# Design review: a minibinder for a Peptostreptococcus tetratricopeptide repeat protein

The target is a tetratricopeptide repeat protein from Peptostreptococcus.

Target sequence: MGLVDRLESQKREMVFKELLGKKYSSLNDFKLVYTPMEEITLISVKRLFFQGKLGEAEDLLFSSIEKNKTRNSIFIAGEFYTLLMELSDEELEEKNFSREEVMSGIKDIGELLKEEILLFEK

Starting binder: SREILQRIKELIELGKTPDLDPETRDVLIELLEQNIDQLLNGPEPLTDEGRAAVAEGRRTVAELKAMQ

Computed backbone of the complex, before any changes:
């Protein structure tokens, strides 16, 4: 495992710990299988992210999850915020975003998914 | 294969979802086109069911593009 991989693993860990809180210890090694709509949601959010449209990506994430909340939504959100967490403060500012907005977004999506997180188990 | 055919049918059904966001619609179009191509270029000859799914999938793509 190289330095870049360790740093990326740390960012993912930070995001999922913030998102799951006490339930992080239950973050499973299960085979995650997205439904087709969940897969499309993740792809769509990531496309906006890589286009530098971070606010639009976050808006799509929230609207999509509000329409169809599942346990897999935790992982979709976690993947998206991991991508944001991997950006430097300078890269975020260049894209009209901020570290504060990343952290508040994790909190807000965690509140949206609070029941899914509460029931989160291995 | 059978898995690709089933995926095409699922994507067609999702194409009937009301109020799809534009980005989500674009992804759905791409996935549907990719799976149709994968079925057509696969090693197995098309069944009647496969031909029907391709035809319906292409209609779904056309309908989704028309919403743009």
């Amino acid at each position: 495992m190289g330095l870049v991989d360790r740093l990326e693993s740390q960012k993912r860990e930070m995001v999922f710990k913030e998102l799951l809180g006490k339930k992080y210890s239950s973050l499973n090694d299960f085979k995650l299988v997205y439904t087709p709509m969940e897969e499309i949601t993740l792809i769509s959010v990531k496309r906006l992210f890589f286009q530098g449209k971070l606010g639009e990506a976050e808006d799509l994430l929230f609207s999509s999850i509000e329409k169809n909340k599942t346990r897999n939504s935790i992982f979709i959100a976690g993947e998206f915020y991991t991508l944001l967490m991997e950006l430097s403060d300078e890269e975020l500012e260049e894209k009209n975003f901020s570290r504060e907005e990343v952290m508040s977004g994790i909190k807000d999506i965690g509140e949206l998914l609070k029941e899914e997180i509460l029931l989160f188990e291995k | 294969s059978r898995e690709i055919l089933q995926r095409i049918k699922e994507l067609i059904e999702l194409g009937k979802t009301p109020d799809l966001d534009p980005e989500t619609r674009d992804v759905l179009i791409e996935l549907l086109e990719q799976n149709i191509d994968q079925l057509l270029n696969g090693p197995e000859p098309l069944t009647d069911e496969g031909r029907a799914a391709v035809a319906e999938g292409r209609r779904t793509v056309a309908e989704l593009k028309a919403m743009q």

All structures and outcomes here are computed predictions, untested by experiment.

## 1. D26Q

In the D26Q variant, the binder's predicted hold on the target is about unchanged. Asp26, on the binder's second helix, only grazes target Arg47, as does glutamine, so its charge seems to matter little. Binder Thr17 gains contact with target Met37, but the starting design remains the incumbent.

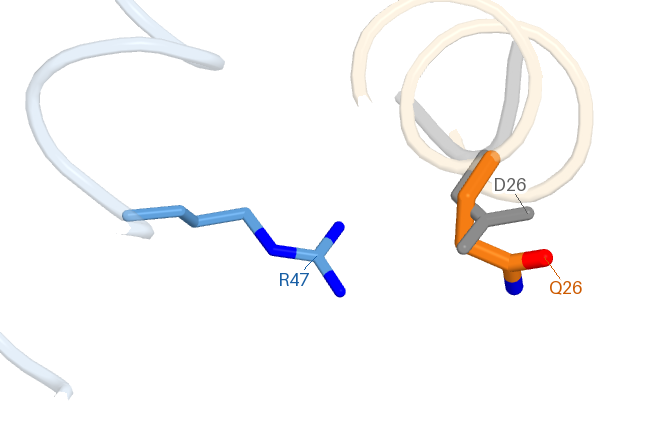
D26Q beside target Arg47, with the old side chain gray, the new one orange and the target blue. The close-ups each come from a single predicted structure, whose polar contacts are dashed; the text goes by what most predictions agree on, which may be fewer bonds.

## 2. D21L and E30Y

With D21L and E30Y, the modelled complex seems more loosely bound. In the incumbent, loop residue Asp21 rests against target Leu60, and second-helix Glu30 forms a salt bridge with target Arg47. The variant cannot be placed reliably, and neither swap can be blamed alone.

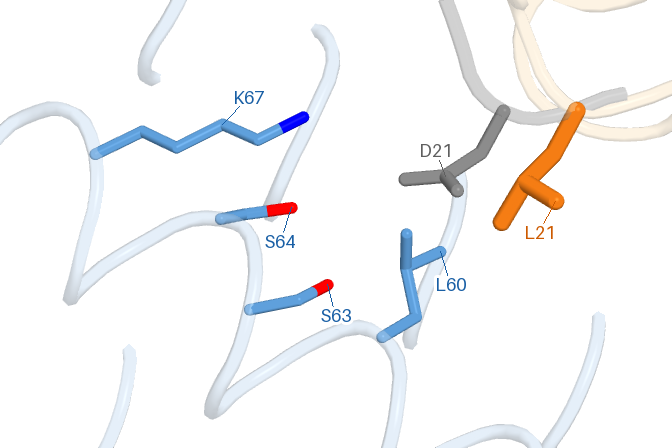
D21L with target Leu60, Ser63, Ser64 and Lys67.

## 3. V27Y

The swap under evaluation is V27Y, and the result is a far looser predicted binder than the incumbent. Binder Val27 nestles among target Ile40, Ile43, Ser44 and Arg47. Tyrosine yields no dependable pose, plausibly because its ring is too large for that space.

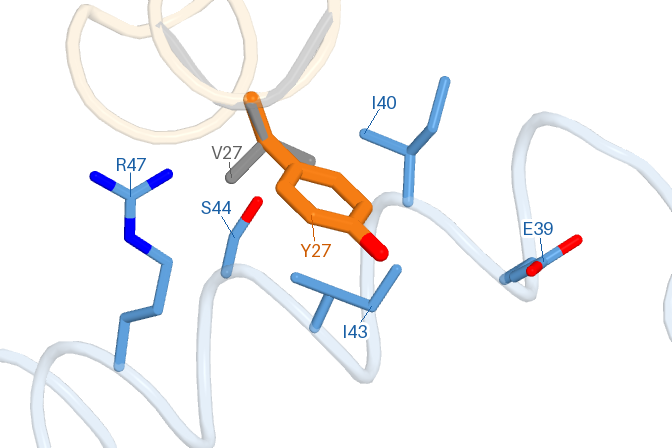
V27Y laid onto the incumbent's pose, with target Ile40, Ile43, Ser44 and Arg47.

## 4. E23M and V27Y

In the variant with E23M and V27Y, the binder's computed hold is far weaker. Methionine removes the charge of binder Glu23, which pairs with target Arg47 and meets Ser44, Leu48 and Leu60. The new arrangement is uncertain. Since V27Y alone causes a large loss, little can be inferred about methionine.

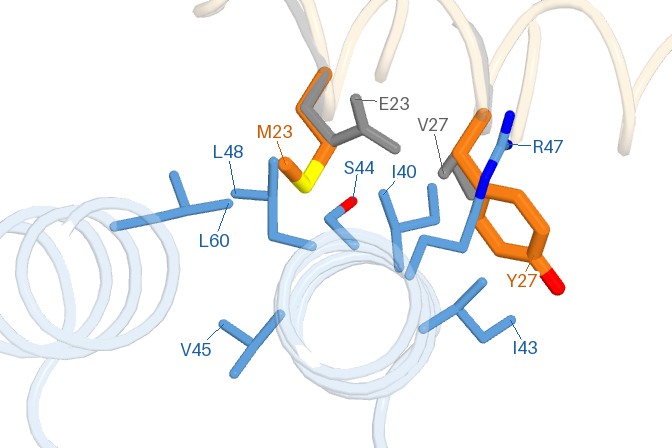
V27Y and E23M laid onto the incumbent's pose, with target Ile40, Ser44, Arg47 and Leu48.

## 5. R7I and E23L

With R7I and E23L, the predicted complex seems about as tightly bound. Neither residue at binder position 7 touches the target steadily. Binder Leu23 meets target Ser44, Arg47 and Leu48 without the salt bridge, and both it and binder Asp21 lose target Leu60. That bridge appears replaceable, though the incumbent stays.

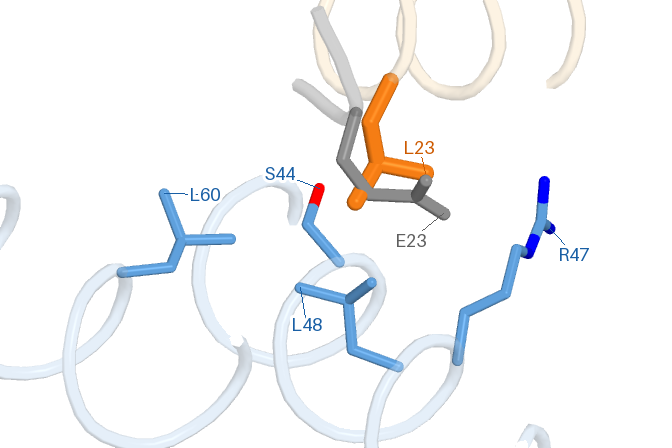
E23L with target Ser44, Arg47, Leu48 and Leu60.

## 6. E23V

Here the swap is E23V, giving a far tighter predicted binder that becomes the incumbent. Binder Val23 keeps target Ser44 and Leu48 but gives up Leu60 and the Arg47 salt bridge. Binder Asp21 also loses target Leu60, and binder Val27 loses target Arg47. Lost contacts do not explain the gain, but a short, branched, nonpolar side chain may fit here more snugly than glutamate or leucine.

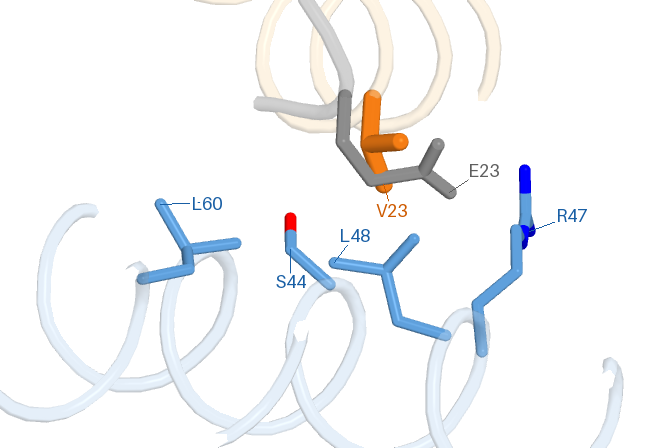
E23V with target Ser44, Arg47, Leu48 and Leu60.

## 7. V23Q

In the V23Q variant, the binder's expected hold is weaker. Glutamine reaches target Arg47 and Leu60 as well as Ser44 and Leu48, and binder Asp21 regains target Leu60. The wider reach does not pay, perhaps because a flexible, polar side chain is costly to confine beside leucines.

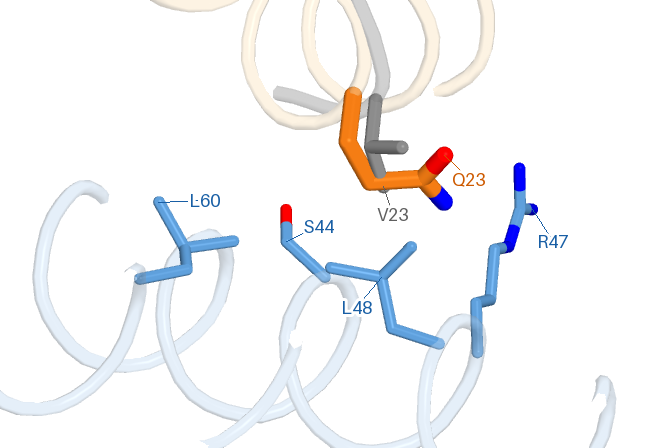
V23Q with target Ser44, Arg47, Leu48 and Leu60.

## 8. L28F and E30Q

With L28F and E30Q, the modelled complex seems far more loosely bound. Binder Leu28 lies against target Ile40 in the incumbent, while binder Glu30 pairs with target Arg47. No trustworthy pose emerges for the variant. Crowding by the ring, loss of the charge, or both could be responsible.

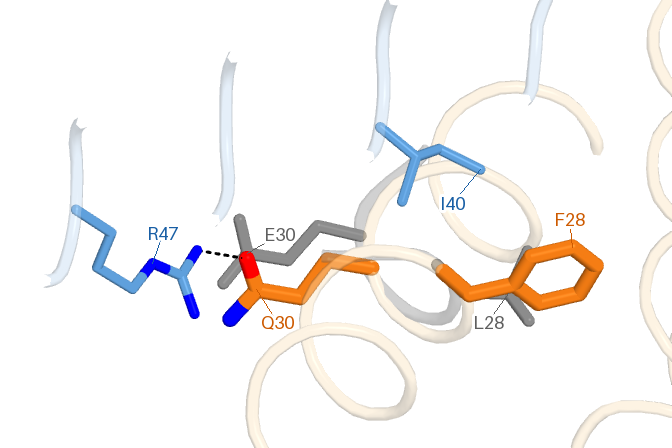
L28F and E30Q with target Ile40 and Arg47.

## 9. L11Y and V27M

The pair being evaluated is L11Y and V27M, and the predicted binder is far looser than the incumbent. On the binder's first helix, Leu11 brushes target Pro36 and Ile40, whereas tyrosine settles against Ile40. Binder Met27 trades target Ser44 for Arg47, binder Val23 trades target Ser44 for Leu60, and binder Leu31 loses target Ile43. The longer methionine may displace the second helix, although neither swap is tested alone.

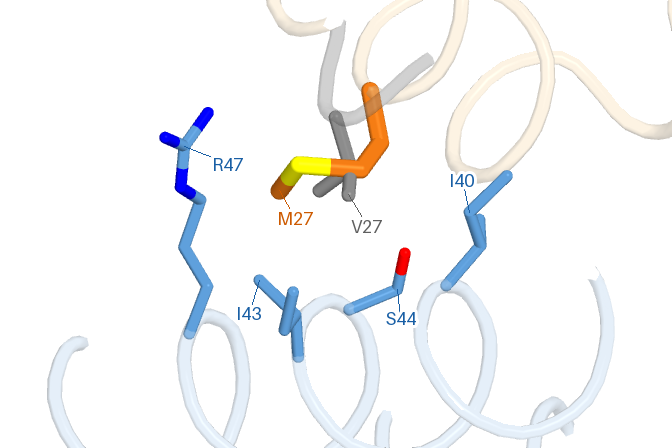
V27M with target Ile40, Ile43, Ser44 and Arg47.

## 10. V27D

In the V27D variant, the binder's predicted hold is far weaker. Aspartate makes a hydrogen bond to target Ser44 and a salt bridge with Arg47, but abandons Ile40 and Ile43. Binder Leu31 also loses target Ile43, while binder Asp21 and Thr24 gain target Leu60 and Ile40, respectively. The new polar bonds apparently cannot replace nonpolar cover over the isoleucines.

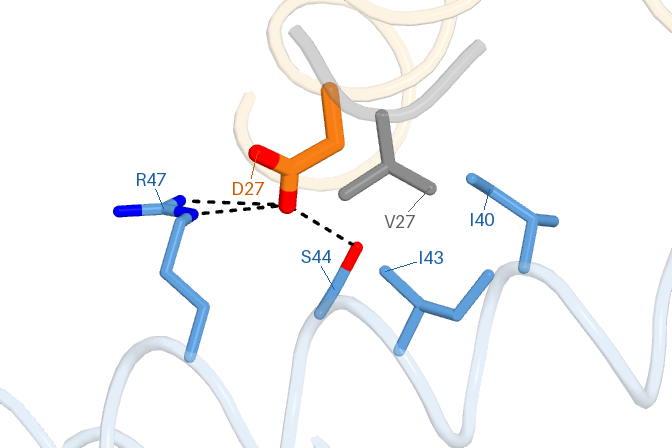
V27D with target Ile40, Ile43, Ser44 and Arg47.

## 11. V23G

With V23G, the computed complex seems far more loosely bound, and its geometry is uncertain. Glycine removes the side chain that meets target Ser44 and Leu48, and may also destabilize the binder's helix. Position 23 seems to need some nonpolar bulk.

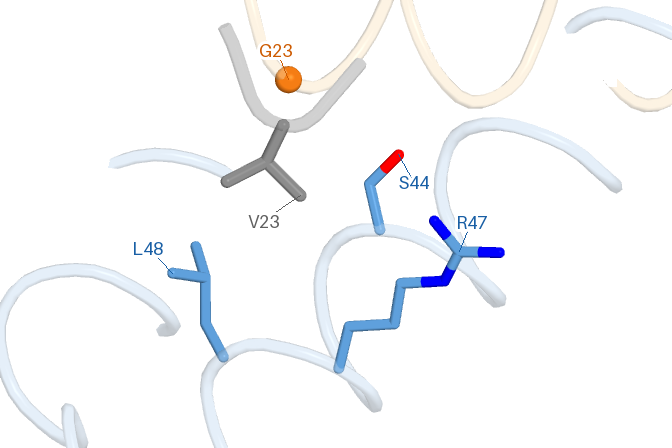
V23G with target Ser44, Arg47 and Leu48.

## 12. D26Y

This variant carries D26Y and is a looser predicted binder than the incumbent. Binder Tyr26 leans on target Arg47, which aspartate only skims. The added contact does not explain the loss, though removing a negative charge near arginine may contribute; the neutral D26Q result argues that this is not the whole reason.

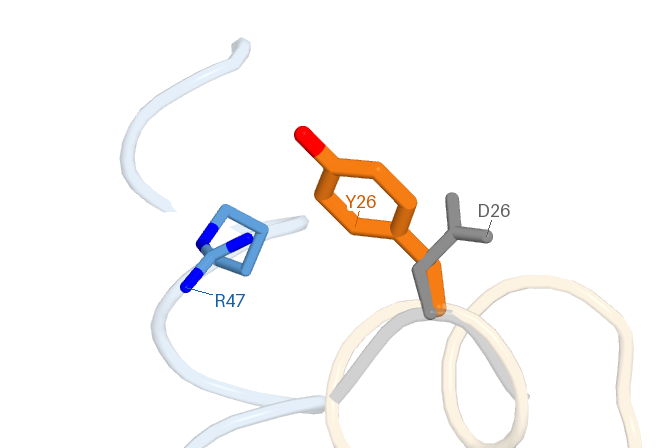
D26Y with target Arg47.

## 13. E30Y

In the E30Y variant, the binder's modelled hold is weaker. The salt bridge from binder Glu30 to target Arg47 gives way to glancing contact with Ile43 and Arg47. Binder Val27 gains target Arg47, and binder Leu28 loses target Ile40. This single swap suggests that the charge pair is worth more than an aromatic surface here.

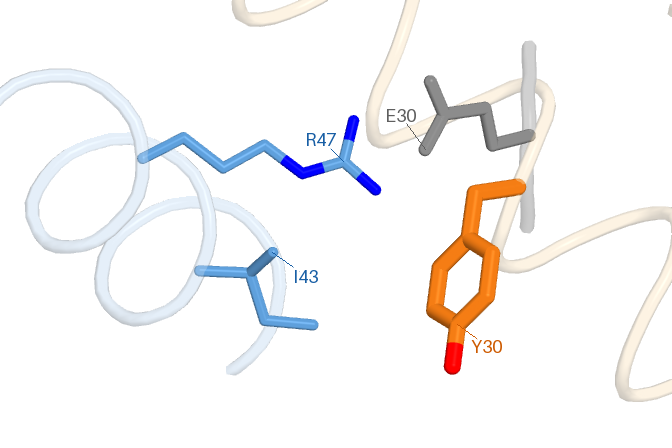
E30Y with target Ile43 and Arg47.

## 14. L11F and L14I

With L11F and L14I, the predicted complex seems more tightly bound, and both swaps join the incumbent. Binder Phe11 sits against target Pro36 and Ile40, which leucine scarcely reaches. Binder Ile14 retains target Pro36 and Met37 and adds Ile40, while binder Val23 gains target Arg47. Fuller cover of this nonpolar patch by the first helix probably helps, but the credit belongs to the pair.

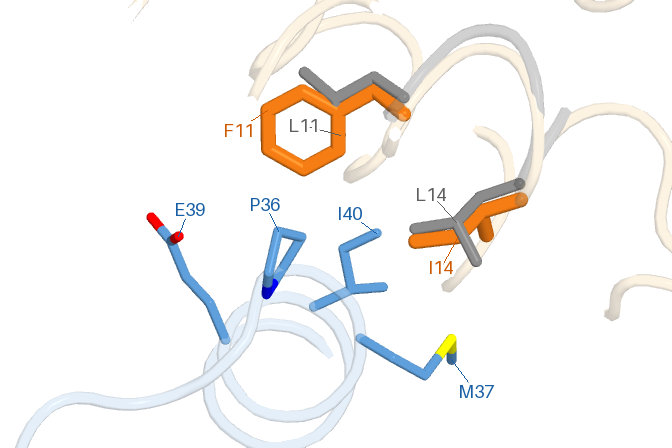
L14I and L11F with target Pro36, Met37, Glu39 and Ile40.

## 15. E10Q and I14T

The swaps under review are E10Q and I14T, and the binder is expected to be far looser than the incumbent. Before the swaps, binder Glu10 meets target Pro36, and binder Ile14 covers target Pro36, Met37 and Ile40. Afterward there is no reliable placement. A smaller, polar threonine may suit this patch poorly, although glutamine could share the blame.

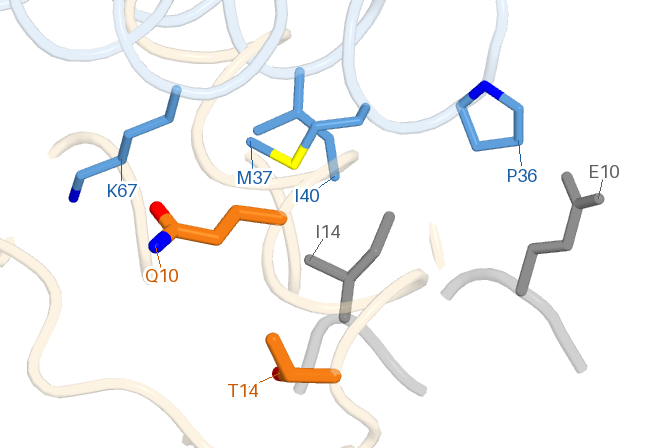
I14T and E10Q laid onto the incumbent's pose, with target Pro36, Met37, Ile40 and Lys67.

## 16. E30W

In the E30W variant, the binder's computed hold is weaker. Like tyrosine, tryptophan forfeits the salt bridge and only brushes target Ile43 and Arg47. Contact with that arginine also passes from binder Val23 to Val27. Again, a ring seems a poor substitute for the carboxylate.

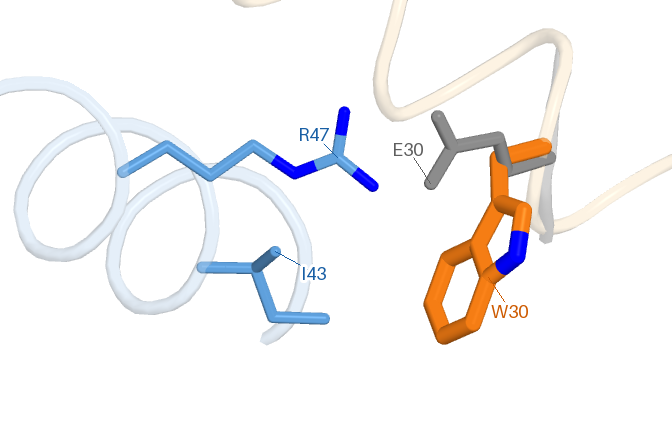
E30W with target Ile43 and Arg47.

## 17. T24F and V27K

With T24F and V27K, the modelled complex seems far more loosely bound. In the incumbent, binder Thr24 lightly touches target Ile40, Ser44 and Leu60, and binder Val27 fits against target Ile40, Ile43 and Ser44. The variant has no convincing pose. Lysine would bring positive charge to a largely nonpolar site near target Arg47, and phenylalanine may add crowding, but their effects cannot be separated.

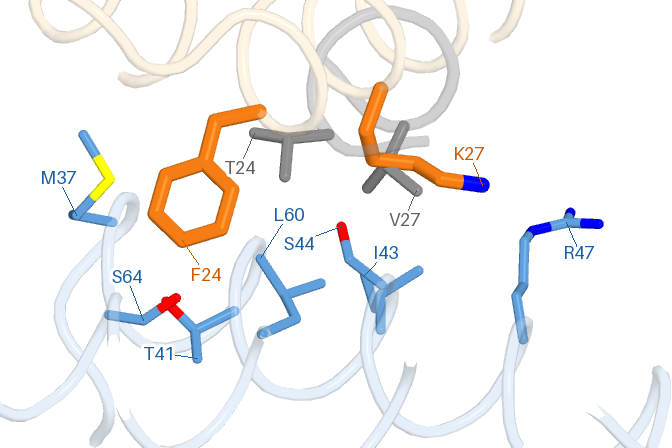
T24F and V27K with target Ile43, Ser44, Arg47 and Leu60.

## 18. T24A

The swap here is T24A, and the result is a tighter predicted binder that becomes the incumbent. Binder Ala24 still grazes target Ile40 and Ser44 but no longer Leu60, and binder Val23 loses target Arg47. The contacts offer no clear explanation. Alanine favors helices more than threonine does, so it may steady the binder's second helix.

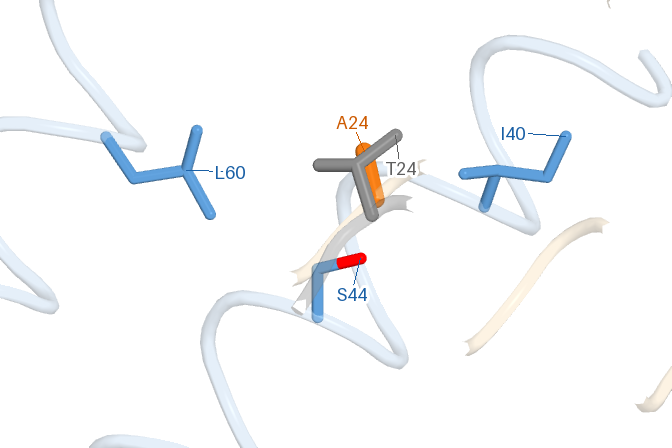
T24A with target Ile40, Ser44 and Leu60.

## 19. E10Y and E30F

In the variant with E10Y and E30F, the binder's predicted hold is weaker. Binder Tyr10 meets target Pro36 as glutamate does. Binder Phe30 loses the salt bridge and hardly reaches target Arg47, which binder Val27 now contacts. The loss matches the other aromatic swaps at position 30, though the effect of E10Y is not isolated.

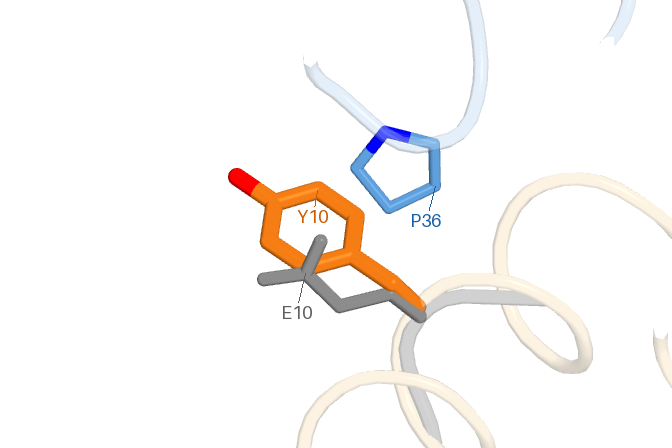
E10Y with target Pro36.

## The best design and what the target wants

The best design carries L11F, L14I, E23V and T24A. It is predicted to bind far more tightly than the start, with a confidently modelled interface.

Final binder: SREILQRIKEFIEIGKTPDLDPVARDVLIELLEQNIDQLLNGPEPLTDEGRAAVAEGRRTVAELKAMQ

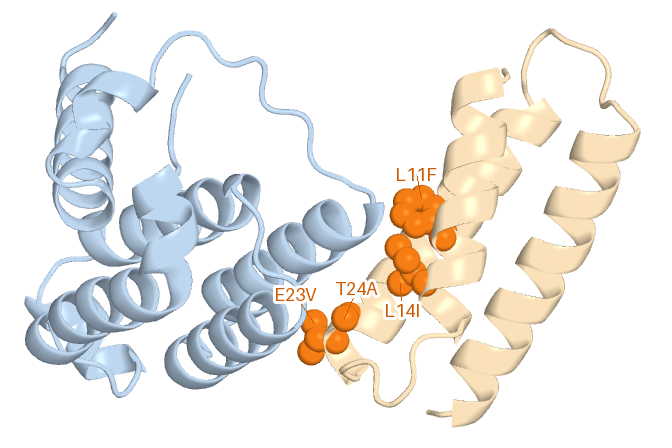
The final complex, with the target pale blue, the binder pale orange and side chains that differ from the start as orange spheres.

The predictions favor close nonpolar fit along the target's helical surface from Pro36 to Leu48. On the binder's first helix, Phe11 and Ile14 together cover target Pro36, Met37 and Ile40. Beside them, binder Glu10 meets target Pro36, and binder Arg7 forms a salt bridge with target Glu39 in the final model, although its value is unproven.

On the binder's second helix, they favor compact side chains: valine at 23 against target Ser44 and Leu48, alanine at 24, and valine at 27 against target Ile40, Ile43 and Ser44. Binder Leu28 and Leu31 extend the cover of those isoleucines, and loop residue Asp21 meets target Leu60. Binder position 30 does best as glutamate, paired with target Arg47.

The predictions disfavor bulky or charged residues at binder position 27, glycine or long polar side chains at 23, tyrosine at 26 and aromatic rings at 30. Side-chain size and chemistry appear to be better guides than added contacts alone.